# Reading a nanobody interface with HisH, swap by swap

The target is bacterial HisH, a subunit of imidazole glycerol phosphate synthase.

Target sequence: MSSDKKALTAVLDYGMGNLFSVSKALEVSGHAVTMVSSGAPPEEATHLVLPGVGAFAQGMENLVERGFDRVILDWISSGRPFLGICLGMQLLFDESFEFGHYRGLGVFEGSVVGFDPMKGKVPHMGWNQIEKKREVEILKGLPDQFDAYFVHSFHVVAKKEPDIAGITDYQGKFTSIVASGPVFGVQFHPEKSQSAGLAILESFAKCQKGEK

Starting nanobody, numbered sequentially along the chain: QVQLVESGGALVQPGGSLRLSCAASGFTARILIMRWYRQAPGKEREWVAAIRIESGRTTYEDSVKGRFTISRDDARNTVYLQMNSLKPEDTAVYYCAAYVRGIDPRTGRLVFYDHWGQGTQVTVSS

Predicted complex (target, then binder):
Amino acid sequence: MSSDKKALTAVLDYGMGNLFSVSKALEVSGHAVTMVSSGAPPEEATHLVLPGVGAFAQGMENLVERGFDRVILDWISSGRPFLGICLGMQLLFDESFEFGHYRGLGVFEGSVVGFDPMKGKVPHMGWNQIEKKREVEILKGLPDQFDAYFVHSFHVVAKKEPDIAGITDYQGKFTSIVASGPVFGVQFHPEKSQSAGLAILESFAKCQKGEK
Amino acid sequence: QVQLVESGGALVQPGGSLRLSCAASGFTARILIMRWYRQAPGKEREWVAAIRIESGRTTYEDSVKGRFTISRDDARNTVYLQMNSLKPEDTAVYYCAAYVRGIDPRTGRLVFYDHWGQGTQVTVSS
């Protein structure tokens, strides 16, 4: 083996969606994948992924029930690479207004709000364009604008401009990618976004335990 | 108003058993999930077990599966951790925590939050 930077990637299974496609996309993108259904990931894990679909409140309950709320916060404070996908991105925020008012993990400042059905179809479903707002490790080599697959009725509103790494236009501009150091969140599904999605997961595999 | 009180921590020999209790009082909000965490000296606090109050569904950290059992007293808002086949590496301060659904009095909206107990010391030593 000429050079070895194999990511050993733990995927948190908290009962929110079918994770088969996420796991396969990670494997073909250079990750050795292990599924974690409760508690801490294996000691040798180098990357952590929080996937998921469904309701914010149920997602938080399921994280808490499996001890993942503490696991995620501890992982992030250690400076190791982390990726939240779809619901997993939303759960990183302070709060959500999805059918109530719910506290999230508080990794990113801001909130989760719904699209307005009076302004267009809800959910936002299908291919849409992402405009890069700044260079971050997971976007290396991608053009300034690229397409990805979306299916969601709610979106984040990031409070801090430096956290915004990508935006998408659907009923106005919303944040589709967040980043802070080695911590990333994407609203779209990279496992369903063909070459651009796989490129993002490949770049994530190359992220190292970072500064900050 | 709101309290979680752990009890039952003790010094035991390897292979022994203990039962920890966590009594919840002063809650006007709904407790959804009760959990046990532990913190060994010089280490981070780690999750051990959880029980969803309404359904009784339980989950366990891998190293305690088959040895520890979380359960509850339906009538008393009390949760137990039965710890069998104890090992020196189980030595820690054990904390219970409640995940609670309440109402934000300023907005009238649902809010979810944690309460933590003070902890009880478990020492497994010959």

All structures and binding effects here are computed from modelled interfaces, and none is measured.

## 1. I33L

The binder's I33, in CDR1, rests against target E61, V64 and E65. Can its isomer leucine do the same job?

The swap is predicted to weaken binding, so the starting design remains the incumbent. No reliable pose emerges, but side-chain shape probably matters against this helix.

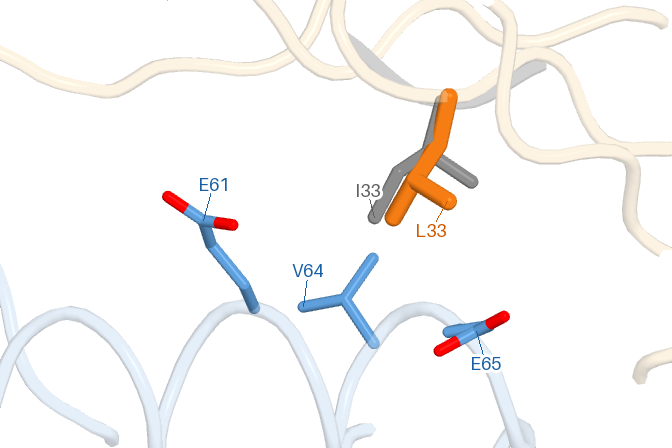
I33L beside target E61, V64 and E65, with the old side chain gray, the new one orange and target residues blue. Each close-up shows one of several predicted models, with close polar atoms joined by dashes; some don't hold up in repeat predictions, and the text doesn't count them.

## 2. L110Q

In the binder's CDR3, L110 only grazes target H101. What happens with a polar glutamine here?

The modelled interface deteriorates. The candidate cannot be placed with confidence, and so faint an original contact does not explain the loss.

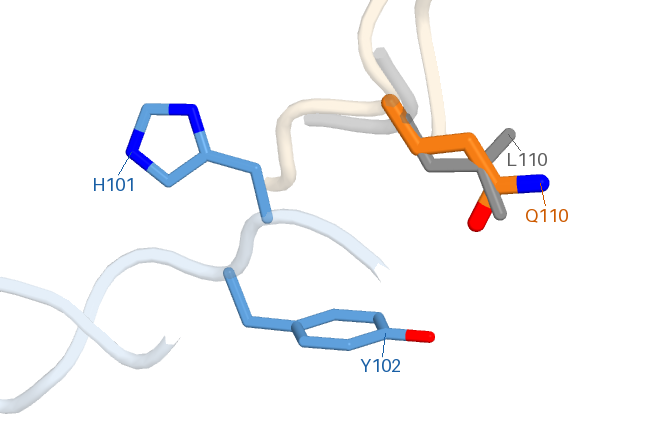
L110Q with target H101 and Y102.

## 3. R52N/R57Y/R109H

In CDR2, binder R52 forms salt bridges with target E61 and E65, and binder R57 with E65. CDR3's R109 brushes target F97 and H101. How does replacing all three arginines play out?

Predicted binding is much weaker, with no dependable pose. Losing the salt bridges is a plausible cause, though the swaps cannot be separated.

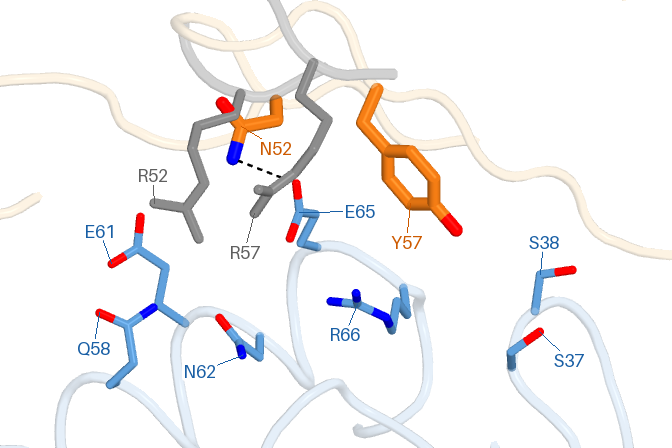
R52N and R57Y among target residues including E61, N62 and E65.

## 4. R52Q

Can glutamine, long and able to hydrogen-bond, stand in for binder R52 opposite target E61 and E65?

This swap alone is predicted to weaken binding sharply. The pose is uncertain, but the two glutamates likely need arginine's positive charge and reach.

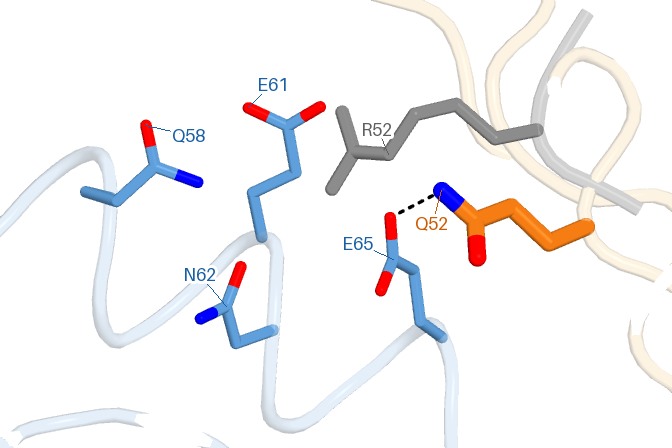
R52Q with target Q58, E61, N62 and E65.

## 5. I33A/R35Q/R57V

Binder I33 lies against target E61, V64 and E65. CDR1's R35 touches target V64 and pairs with D69, while binder R57 pairs with target E65. What do smaller, neutral replacements do?

The modelled interface deteriorates badly, and no clear pose results. Packing and charge pairing are probably lost together.

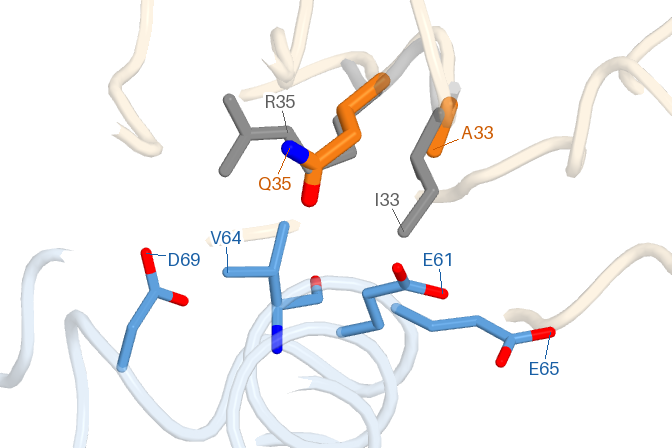
I33A and R35Q laid onto the earlier pose, with target E61, V64, E65 and D69.

## 6. I33R

Binder I33 touches target V64 and two acidic residues, E61 and E65. Would arginine suit that neighborhood?

Binding is predicted to weaken greatly. There is no trustworthy pose, but together with the leucine result this suggests a snug site that favors isoleucine's shape despite the nearby charges.

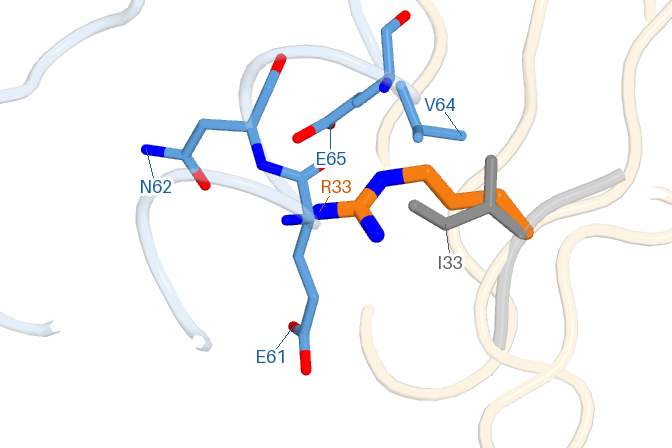
I33R laid onto the earlier pose, with target E61, N62, V64 and E65.

## 7. R52E/R57T/V111I

Binder R52 pairs with target E61 and E65, binder R57 with E65, and CDR3's V111 skims target H101. What follows from reversing one charge, removing another and enlarging the valine?

A large loss in predicted binding follows, with the placement unresolved. Glutamate facing glutamates would be expected to repel, although its share is not isolated.

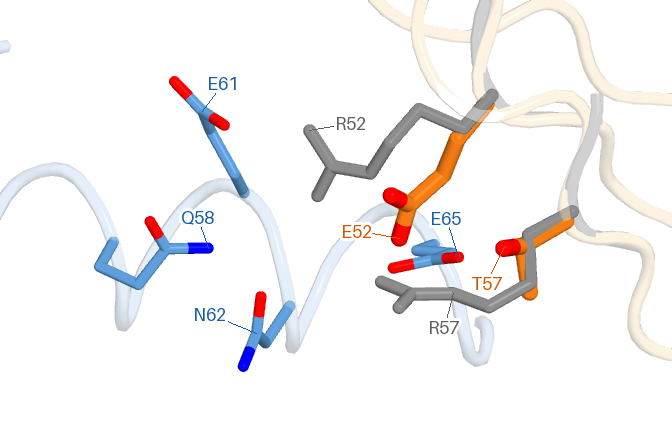
R52E and R57T laid onto the earlier pose, with target Q58, E61, N62 and E65.

## 8. R106L/V111Y/F112T

In CDR3, R106 has no lasting target contact, V111 grazes target H101, and F112 leans on target Y102. How does the loop take all three swaps?

The modelled interface improves greatly, and this candidate becomes the incumbent. Binder Y111 now sits against target H101, binder T112 and L110 meet target Y102, and binder L106 still has no steady partner. The loop probably fits this surface more closely, but no single swap can take the credit.

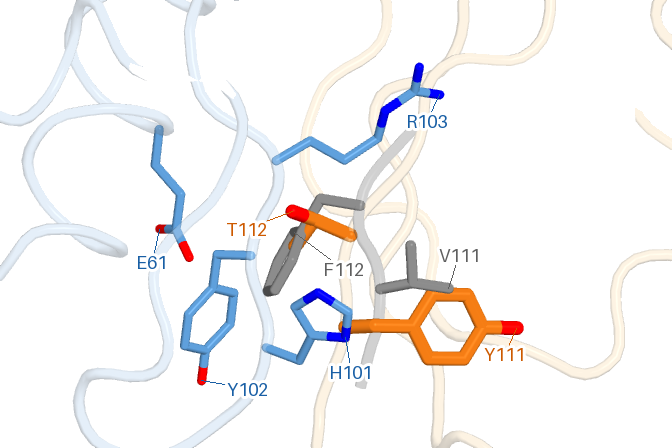
F112T and V111Y with target E61, H101, Y102 and R103.

## 9. R35V/R57K/Y99V

Binder R35 touches target V64 and pairs with D69, binder R57 pairs with target E65, and CDR3's Y99 covers target E61 and V64. What if all three shrink?

Predicted binding falls steeply, and the nanobody adopts a different pose. Its V35 meets target P117, which its V99 just brushes, and its K57 meets target M118. The shift suggests that the original site has lost its anchors.

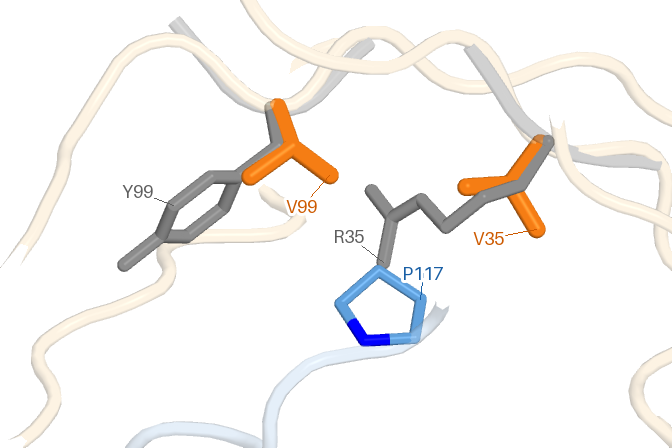
Y99V and R35V near target P117, with the old binder laid onto the new pose.

## 10. Y99G/Y111L/T112V

Binder Y99 contacts target E61 and V64, while binder Y111 and T112 contact target H101 and Y102 respectively. What comes of removing both rings and the threonine hydroxyl?

The modelled interface deteriorates severely, leaving no credible pose. Glycine may leave a gap and loosen CDR3, though the other swaps could contribute.

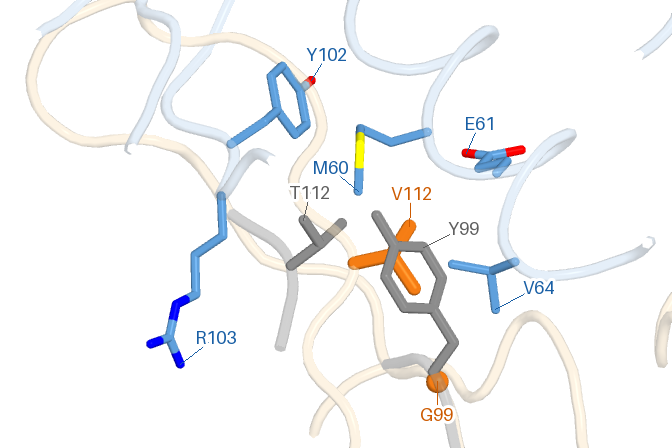
T112V and Y99G laid onto the earlier pose, with target M60, E61, V64, Y102 and R103.

## 11. R35H

Can histidine take over from binder R35, which touches target V64 and forms a salt bridge with D69?

The swap is predicted to weaken binding considerably, and the pose is in doubt. Shorter and mostly neutral, histidine probably cannot maintain that bridge.

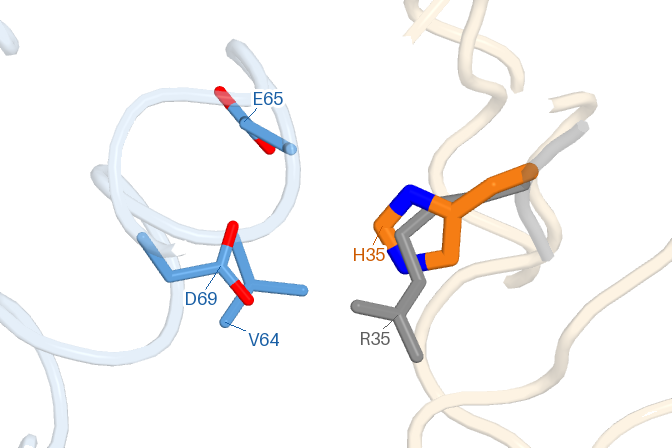
R35H with target V64, E65 and D69.

## 12. R30E

The binder's R30 lies in CDR1 without a steady target contact. Does reversing its charge matter?

Predicted binding is essentially unchanged, and the incumbent stays. E30 finds no partner either, which likely explains the indifference.

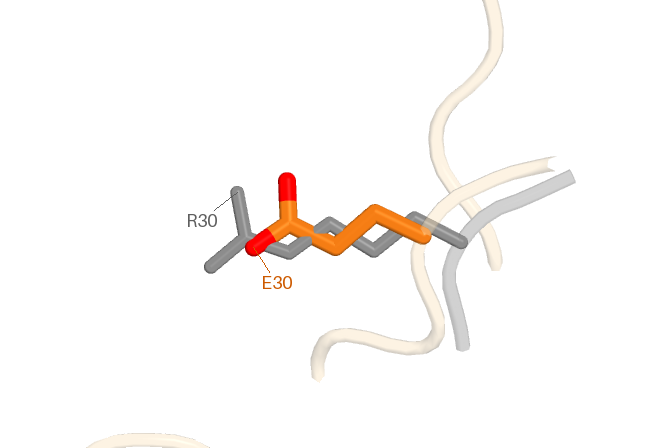
R30E, with no target residue close enough to draw.

## 13. L32V/R35F/R57P

CDR1's L32 rests on target E61, binder R35 engages target V64 and D69, and binder R57 pairs with target E65. How does an entirely nonpolar trio fare?

The modelled interface is far poorer, with no settled pose. Neither phenylalanine nor proline can form a salt bridge, and proline may also distort CDR2.

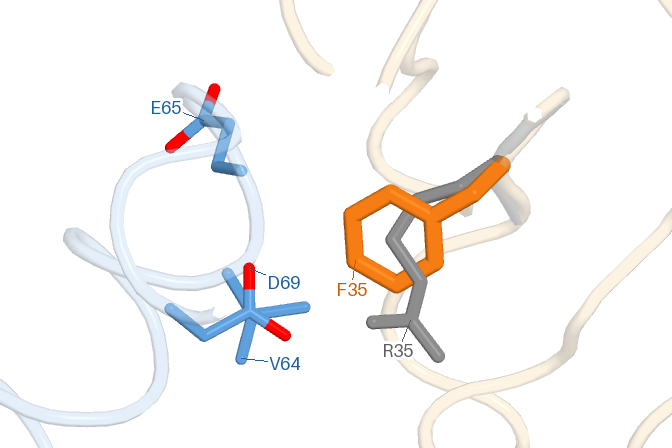
R35F laid onto the earlier pose, with target V64, E65 and D69.

## 14. Y111H

Binder Y111 lies against target H101. What does a smaller, more polar ring do there?

It is predicted to strengthen binding, making this candidate the incumbent. Binder H111 keeps the contact, binder R101 gains a hydrogen bond to the backbone of target H101, and binder T59 settles against target E65.

Meanwhile, binder L110 loses a backbone hydrogen bond with target H101 and its contact with Y102, and binder R45 approaches the like-charged target R70. The smaller ring may allow a rearrangement whose gains outweigh these costs.

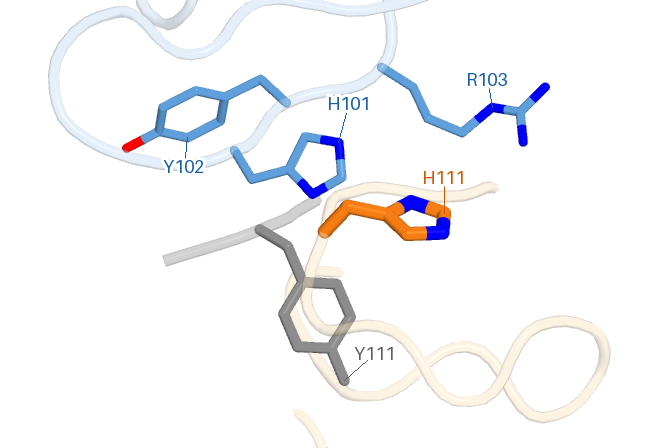
Y111H with target H101, Y102 and R103.

## 15. Y99W

Binder Y99 covers target E61 and V64. Would tryptophan's broader ring suit this helix?

The modelled interface deteriorates. W99 keeps both contacts and adds target M60, but binder T59 no longer nestles against target E65, and binder R101 loses its hydrogen bond to target H101. The extra bulk may nudge other contacts apart.

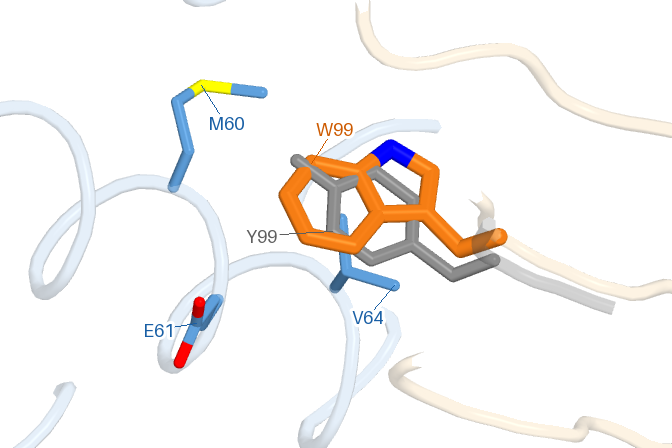
Y99W with target M60, E61 and V64.

## 16. T112I

In the incumbent, T112 touches target Y102 and hydrogen-bonds to the backbone of target R103. Can isoleucine, similarly branched but nonpolar, replace it?

Binding is predicted to weaken markedly. I112 still touches Y102 but lacks the hydrogen bond, and binder R101 loses its hold on target H101 and Y102. Binder R45 moves away from target R70, evidently without compensating. The threonine hydroxyl probably helps seat the loop.

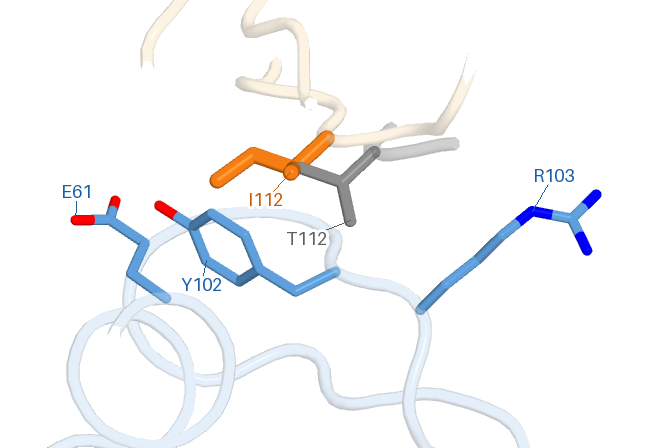
T112I with target E61, Y102 and R103.

## 17. R35N/R57Y/D114T

Binder R35 and R57 pair with target D69 and E65 respectively, while CDR3's D114 sits near the like-charged D69. What is the net effect of neutralizing all three?

Predicted binding drops heavily, and no convincing pose appears. Any relief from repulsion is probably outweighed by the missing salt bridges.

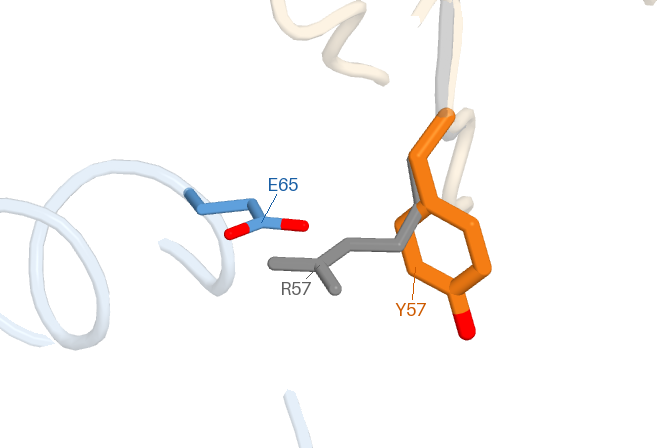
R57Y laid onto the earlier pose, with target E65.

## 18. H111S

Binder H111 rests against target H101. What happens when its ring gives way to a small hydroxyl side chain?

The modelled interface improves, and the swap is kept. S111 still touches H101 and now hydrogen-bonds to both its backbone and its side chain. Binder R109 gains a salt bridge with target E95, and binder R45 leaves the vicinity of target R70. Close polar pairing seems to matter more here than ring surface.

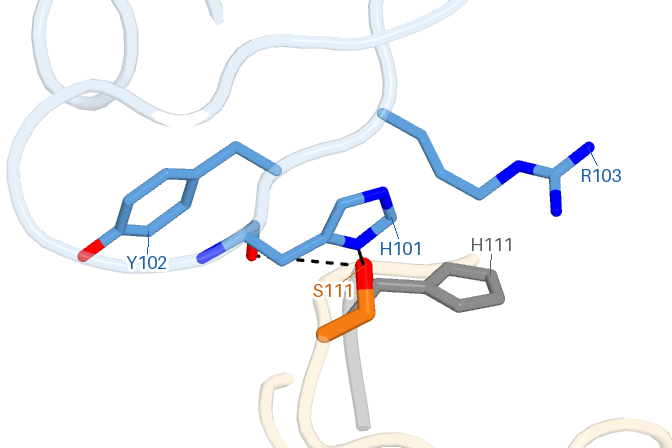
H111S with target H101, Y102 and R103.

## What the predictions favor

The best design overall carries R106L/V111S/F112T and is predicted to bind far more strongly than the start.

Final sequence: QVQLVESGGALVQPGGSLRLSCAASGFTARILIMRWYRQAPGKEREWVAAIRIESGRTTYEDSVKGRFTISRDDARNTVYLQMNSLKPEDTAVYYCAAYVRGIDPLTGRLSTYDHWGQGTQVTVSS

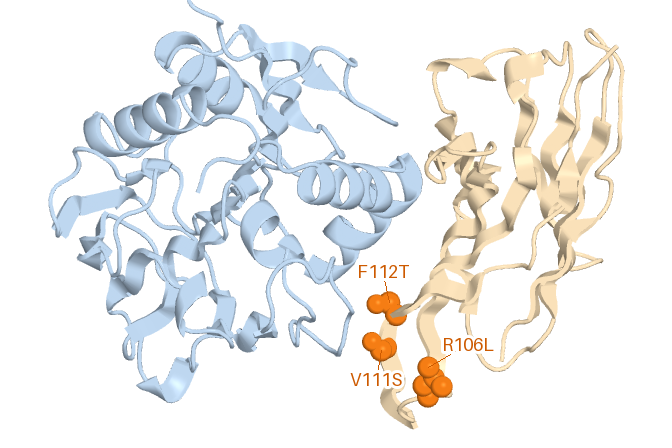
The final complex, with the target pale blue, the binder pale orange and side chains that differ from the start as orange spheres.

Against the target's acidic helical surface of E61, E65 and D69, the predictions favor arginines at binder positions 35, 52 and 57. Single swaps support the first two, whereas R57 changes only alongside other residues. Packing around target V64 favors binder I33 and Y99 over the alternatives tried.

Along the target loop from H101 to R103, the predictions favor small hydroxyl side chains, S111 and T112 on the binder, that can hydrogen-bond to the backbone. Leucine is preferred to glutamine at binder position 110, position 30 tolerates charge reversal, and the contribution of L106 is unknown.

On the binder, the predictions argue against neutralizing or reversing the salt-bridging arginines, reshaping I33, enlarging Y99 or making position 112 nonpolar.